Interviewer: The target is signal peptidase I from Hazenella coriacea, with this sequence: MSPNLDDGEIVVMKKAQGVERGEIIFFRSENYNYIKRVIGLPGDRLDLKGGRVYLNGSLLEERYLGQLDQIEIESIHVPKDHLFVLGDDRLNSIDSRHFGFIPIKNVEGIILQ

The starting design is a 124-residue nanobody: EVQLVESGGGLVRAGGSLRLSCAASLRTFSFSDYVMGWFRQDPGKEREFVAAISGDGSITSYPDSVKGRFTISKDNARNAVYLQMNNLKPEDTAVYYCAVGRTLSRRVADVDYWGQGTQVTVSS

Computed backbone of the complex, before any changes:
Amino acid sequence: MSPNLDDGEIVVMKKAQGVERGEIIFFRSENYNYIKRVIGLPGDRLDLKGGRVYLNGSLLEERYLGQLDQIEIESIHVPKDHLFVLGDDRLNSIDSRHFGFIPIKNVEGIILQ
Amino acid sequence: EVQLVESGGGLVRAGGSLRLSCAASLRTFSFSDYVMGWFRQDPGKEREFVAAISGDGSITSYPDSVKGRFTISKDNARNAVYLQMNNLKPEDTAVYYCAVGRTLSRRVADVDYWGQGTQVTVSS
């Protein structure tokens, strides 16, 4: 998932506190580098039902998804200064469903399209 | 291999409390990479989801039947997960199993490893 220089322009840049829902972020956790999509922002309530995300009670439109797993998680409350992130390849991604929330200070860049 | 050992079960009166512990023993197991959980089973029934906690301990999940009464916690330094059970009811009587998986899931099919279980009995 390193930036590719194909037809689309991929620019990785660090934002001070400027992370928005739906953005793809680059961050480091433990000994690994991750590129994941921001699904939850501080204060959000999330539920995962049948692999779909409900944001504050409403089904989140996720046009980038393919095959879904059947994960059921309810009452996820994103704390201050943290993010909930998911990979677009839901079956193969290791993300917040596994390791939990990501501190915003750990974001090193945002992938621009 | 993974070995999970539960403890803390026993007999308690309705309204009482118990704290279950689960110690993980594994030489190649990175405890912080895995979701831990608790399931329970009545005789003749399938195992029922009770609680799950993410690898770093920051996300927890509970069914409505125990929400507000049970609390899961995790100590990655000691490779241990705990279940604090308060305001116990006779319906909570079951064998409680520690579980390990790769994802936060309520499904038995998504569990990779099980403990041998510890009996909790709540008398009325």

How does it sit on the target?

Designer: The prediction cannot place it with any confidence. Structures and outcomes here are computed, not measured, with each mutation's effect inferred from the modelled interface. Residues are numbered sequentially along each chain, without an antibody scheme.

Interviewer: What happens with D56Y in the binder's CDR2 and L104K in its CDR3?

Designer: Predicted binding is reduced. An acid becomes a large aromatic and a hydrophobic residue becomes positive, but with no reliable pose before or after, contacts cannot explain the drop. The starting design stays.

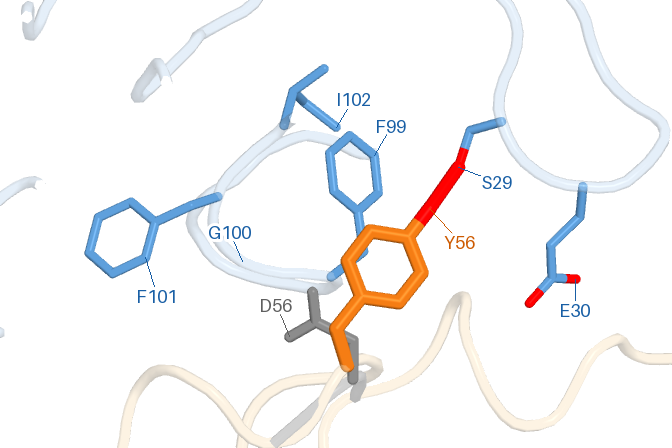
D56Y near target Phe99, Gly100 and Phe101, with the old side chain gray, the new one orange and target residues blue. Only one of the repeated predictions is pictured each time, with dashes for its possible hydrogen bonds; some don't hold up in repeat predictions, and the text doesn't count them.

Interviewer: What about S54Q in CDR2 with R102S in CDR3?

Designer: This pair also reduces predicted binding. It lengthens one polar side chain and removes a positive charge. The binder's position is still uncertain, and neither mutation is kept.

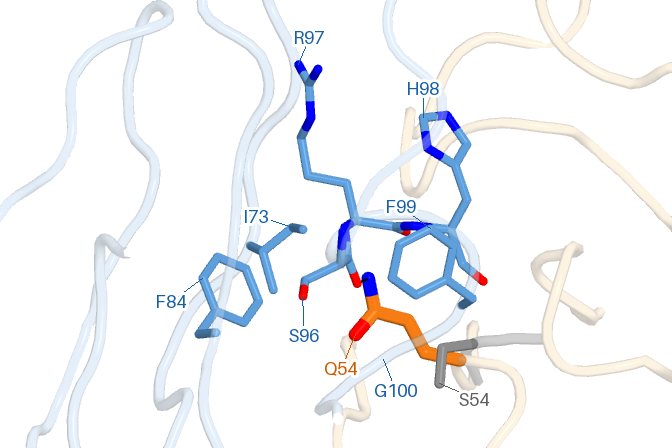
S54Q with target Arg97, His98 and Phe99.

Interviewer: And S54G together with T103Y, in the same two loops?

Designer: Again predicted binding is reduced relative to the start. Glycine allows more backbone freedom and tyrosine adds a ring, but no clear pose emerges, and I cannot separate their effects.

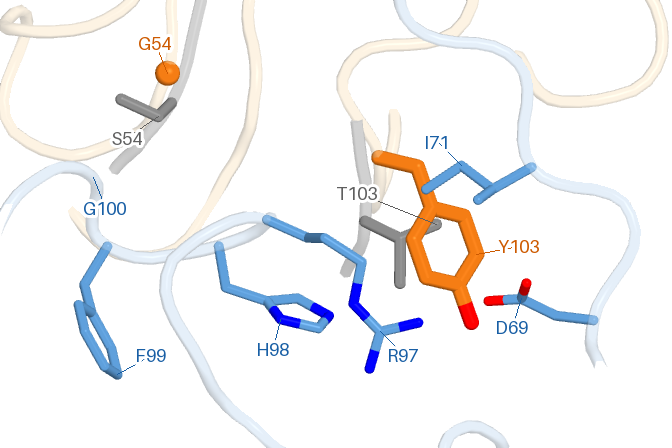
T103Y and S54G with target Ile71, Arg97, His98 and Phe99.

Interviewer: What does D56N do on its own?

Designer: It improves predicted binding, and the binder now has a defined site. Its Asn56 makes a backbone-to-backbone hydrogen bond with target Phe99, bonds through its side chain to the backbones of Phe99 and Phe101, and rests against Phe99 and Gly100. Asparagine is about the size of aspartate, but is neutral and can donate hydrogen bonds, which probably suits this stretch where a target helix runs into a loop. This becomes the best design so far.

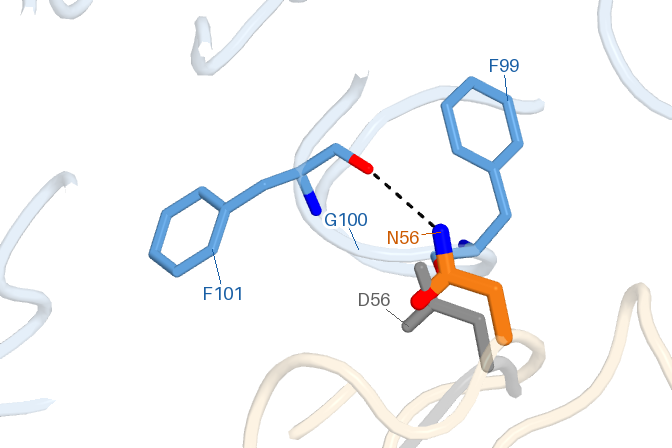
D56N beside target Phe99, Gly100 and Phe101.

Interviewer: Starting from there, how does N56A fare?

Designer: Predicted binding is sharply reduced, and the pose becomes uncertain. Alanine could still make the backbone-to-backbone bond, but it has no amide for the other bonds to target Phe99 and Phe101. That suggests the asparagine side chain itself helps anchor the binder.

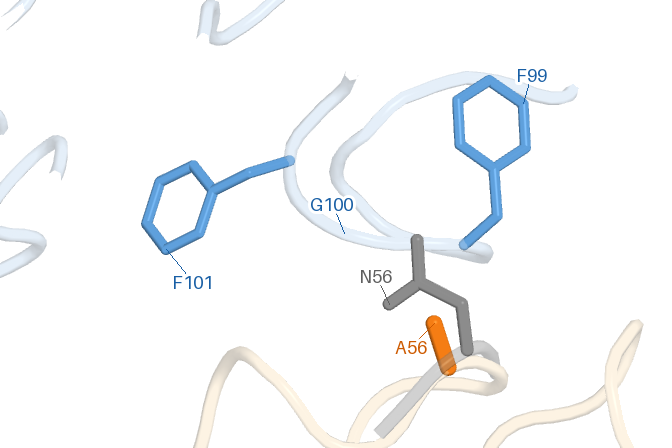
N56A beside target Phe99, Gly100 and Phe101.

Interviewer: What about S32F in CDR1, paired with R102G?

Designer: Predicted binding is essentially unchanged. Binder Ser32 only grazes target Glu30 and Phe99, while the new ring lies against Glu30. Binder position 102 bonds to target His98 through its own backbone, and glycine keeps that bond, so the arginine side chain seems dispensable in this pairing. Neither mutation is carried forward.

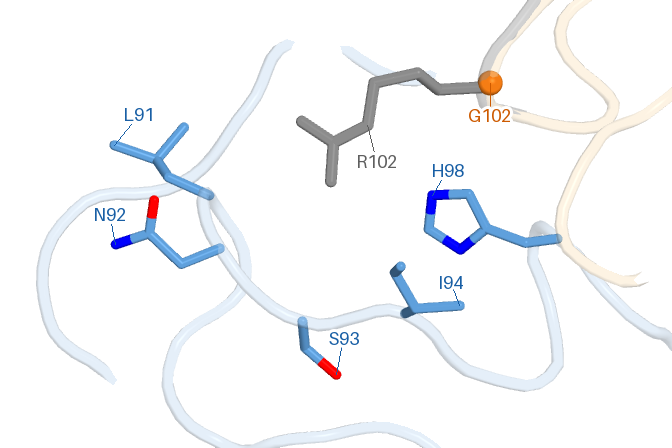
R102G with target Asn92, Ile94 and His98.

Interviewer: How does the design with N56L and T103E compare?

Designer: Its predicted binding is reduced, and it has no dependable placement. Leucine is close to asparagine in size but lacks its hydrogen-bonding amide. Glutamate puts a charge where binder Thr103 lay against target Ile71 and His98. Either mutation, or both, could be responsible.

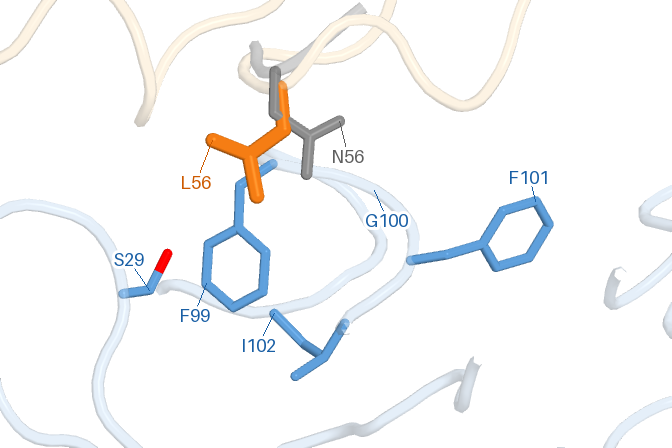
N56L near target Phe99, Gly100 and Phe101.

Interviewer: And N56M alone?

Designer: That greatly reduces predicted binding, again leaving the pose unresolved. Methionine is flexible, but it cannot donate hydrogen bonds to the target backbone. Taken with the other residues tried here, this points to a need for a compact, neutral amide. Binder Asn56 stays.

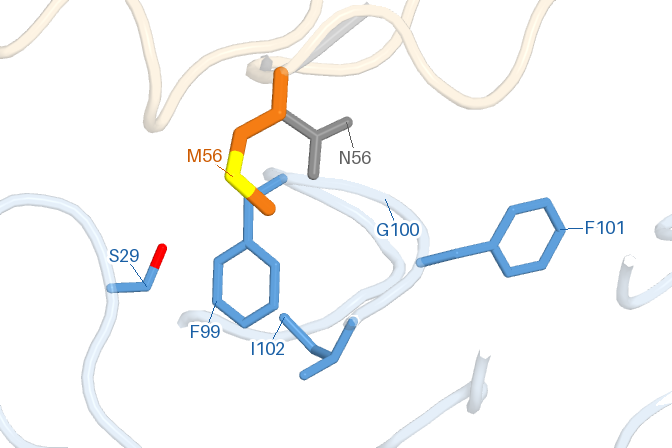
N56M near target Ser29, Phe99 and Phe101.

Interviewer: What does D33F do in CDR1?

Designer: It leaves predicted binding about the same. Binder Asp33 has only glancing contact with target Tyr32, Tyr34 and His98, whereas phenylalanine settles against Tyr32. Two aromatic rings can pair well, but this contact brings no clear benefit, so the best design so far still carries only D56N.

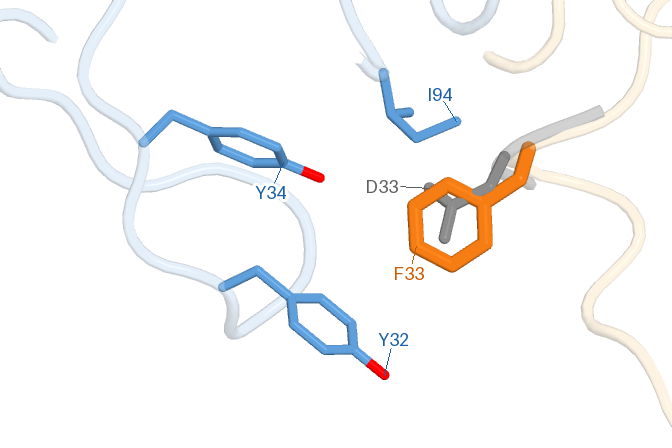
D33F with target Tyr32, Tyr34 and Ile94.

Interviewer: What about G55R in CDR2?

Designer: Predicted binding is improved. Binder Arg55 keeps glycine's backbone-to-backbone bond with target His98 and adds packing against His98 and Phe99. It forms no salt bridge, so the gain may come from laying a long side chain over those rings.

Contacts shift elsewhere too. Binder framework residue Lys67 gains a hydrogen bond to target Ser75, binder Ser105 meets target Ile71, and binder Arg106 pairs backbones with target Glu72, while binder Arg102 loses its bond to target His98. G55R joins D56N in the best design so far.

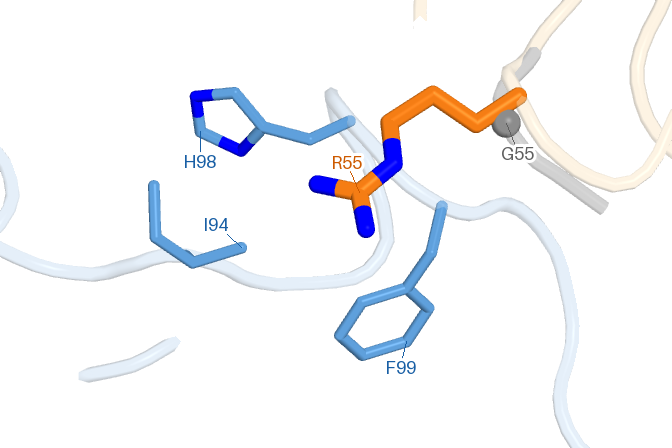
G55R with target Ile94, His98 and Phe99.

Interviewer: R106E reverses a charge in CDR3. What follows?

Designer: A reduction in predicted binding. Binder Arg106 has a salt bridge with target Glu74, the backbone bond with Glu72, and packing against both. Glutamate hardly reaches that acidic loop, probably because like charges repel. Neighbouring binder Arg107 also loses its contacts with target Gln70 and Glu72. New contacts from binder Thr103 and Leu104 to target Arg97 evidently don't compensate.

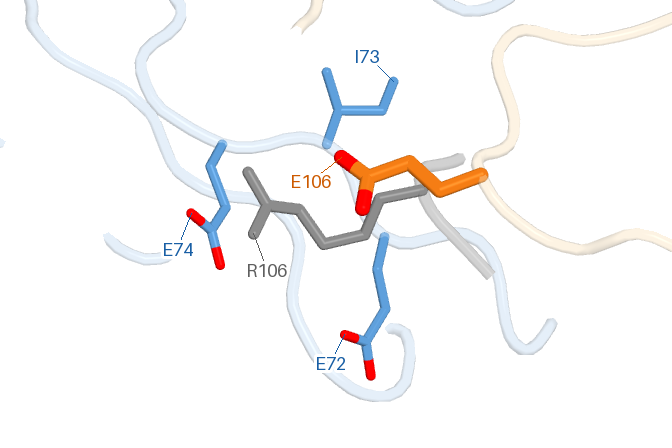
R106E with target Glu72, Ile73 and Glu74.

Interviewer: And L104G, in the same loop?

Designer: Predicted binding is reduced here too. Binder Leu104 leans on target Ile73 and shares a backbone hydrogen bond with target Arg97, while glycine holds no lasting contact. The leucine may therefore steady the loop as well as fill space. Binder Lys67, Thr103 and Ser105 lose contacts too, and although binder Arg106 now reaches target Ile73, binder Asp64 ends up near the like charge of target Glu74. Leucine stays.

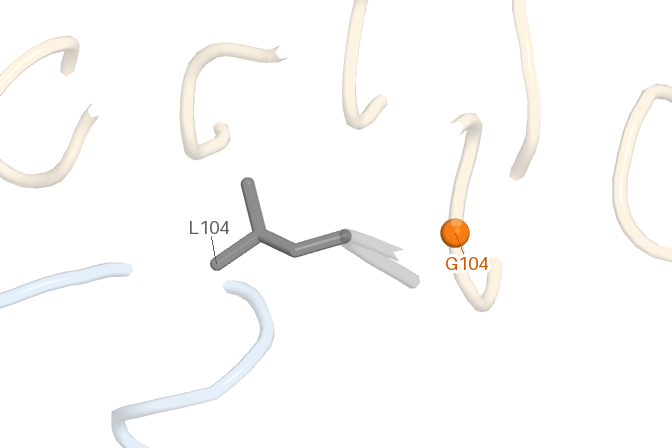
L104G, with the old binder laid onto the new pose and no target residue near enough to draw.

Interviewer: What happens when T103I and R106K come together in CDR3?

Designer: Together they improve predicted binding. Binder Thr103 rests only on target His98 at this stage, whereas Ile103 touches Ile71, Arg97 and His98, plausibly filling the space between target loop and helix better. Binder Lys106 keeps the salt bridge to target Glu74, along with the backbone bond and packing at Glu72, though it no longer packs against Glu74. Binder Leu104 gains packing with target Arg97, and binder Ser105 loses it with target Ile71. Neither mutation is tested alone, so the credit belongs to the pair, and both are carried forward.

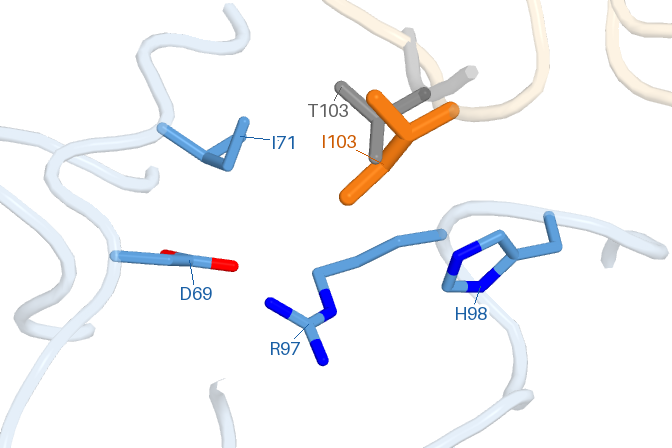
T103I among target Ile71, Arg97 and His98.

Interviewer: How about V35L in CDR1 with R107N in CDR3?

Designer: Predicted binding is strongly reduced, and the binder can no longer be placed reliably. Its Val35 sits against target His98, while its Arg107 by now only brushes target Gln70 and Ile71. The larger leucine might crowd the histidine, but losing the arginine could matter too.

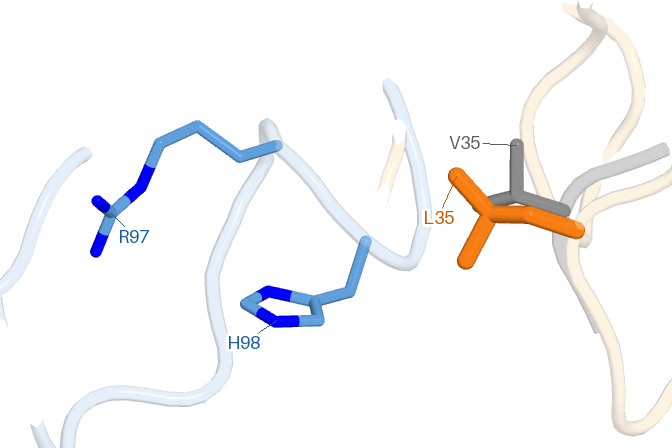
V35L beside target Arg97 and His98.

Interviewer: What does S58F do in CDR2?

Designer: It reduces predicted binding by a wide margin. Binder Ser58 tucks against target Phe101 and hydrogen-bonds to its backbone. Phenylalanine removes the hydroxyl and adds considerable bulk, either of which could explain why no clear pose remains.

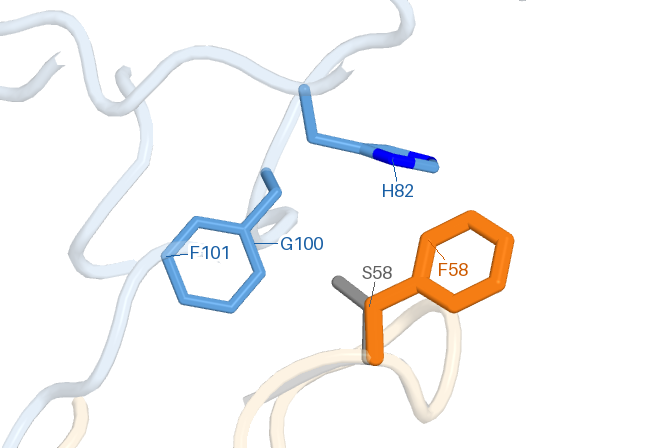
S58F with target His82, Gly100 and Phe101.

Interviewer: And V35A by itself?

Designer: Predicted binding is much reduced. Alanine fails to maintain valine's contact with target His98, and binder Arg55 loses its packing on that histidine as well. Valine's short, branched side chain seems to support the cluster around it.

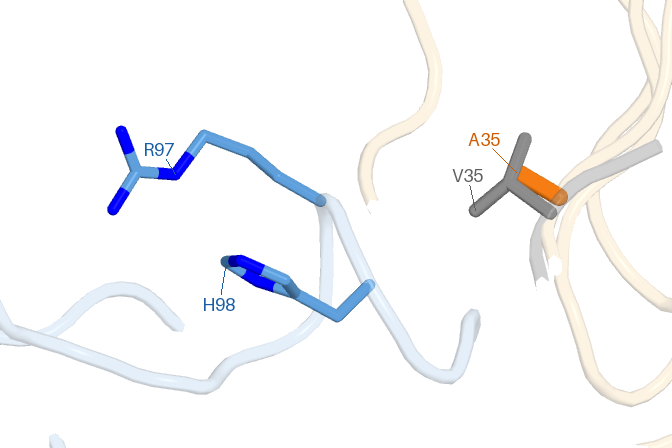
V35A beside target Arg97 and His98.

Interviewer: What about S58Y?

Designer: There is a large reduction in predicted binding, with no trustworthy pose. Tyrosine has a hydroxyl, but at the far end of a ring, where it is unlikely to replace serine's bond to the target Phe101 backbone. Both aromatic results suggest this position needs something small and polar.

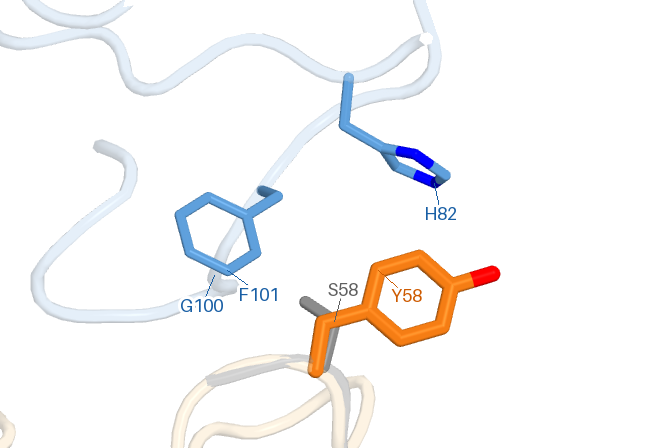
S58Y with target His82, Gly100 and Phe101.

Interviewer: Which design is best overall?

Designer: The one carrying G55R, D56N, T103I and R106K. Its predicted binding is greatly improved over the start, though confidence in the modelled interface is only moderate. Its sequence is: EVQLVESGGGLVRAGGSLRLSCAASLRTFSFSDYVMGWFRQDPGKEREFVAAISRNGSITSYPDSVKGRFTISKDNARNAVYLQMNNLKPEDTAVYYCAVGRILSKRVADVDYWGQGTQVTVSS

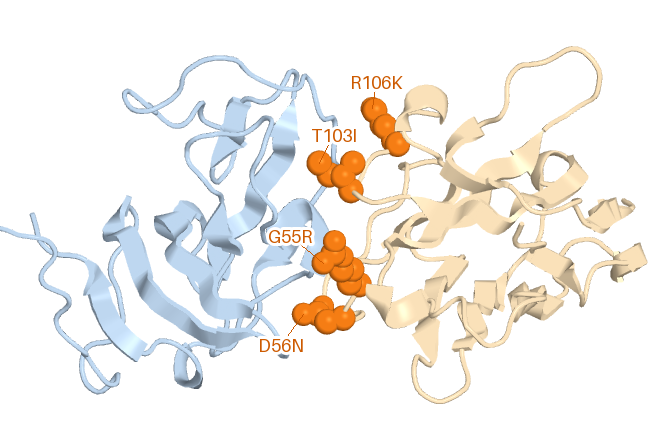
The whole final complex, with the target pale blue, the binder pale orange and the side chains changed by G55R, D56N, T103I and R106K as orange spheres.

Interviewer: So what does this target want from a binder?

Designer: The predictions favor a close fit around target Arg97 to Phe101. In the binder's CDR2, that means compact polar residues, Asn56 and Ser58, bonding to the target backbone, and a long side chain, Arg55, covering target His98 and Phe99. Branched hydrophobic residues complete the patch, with binder Val35 and Ile103 against target His98 and binder Leu104 against target Arg97.

They also favor a positive side chain at binder position 106, facing target Glu74. Binder Ile59 lies among target Ile76, Phe84, Gly100 and Phe101, while binder Ser61 and Lys67 hydrogen-bond to target Glu74 and Ser75 respectively, though no mutation tests those three binder positions.

Extra aromatic contacts at binder positions 32 and 33 show no clear predicted benefit. What the predictions argue against is replacing the amide at 56, putting a ring at 58, shrinking the side chain at 35 or 104, and presenting an acid at 106 to the target's acidic loop.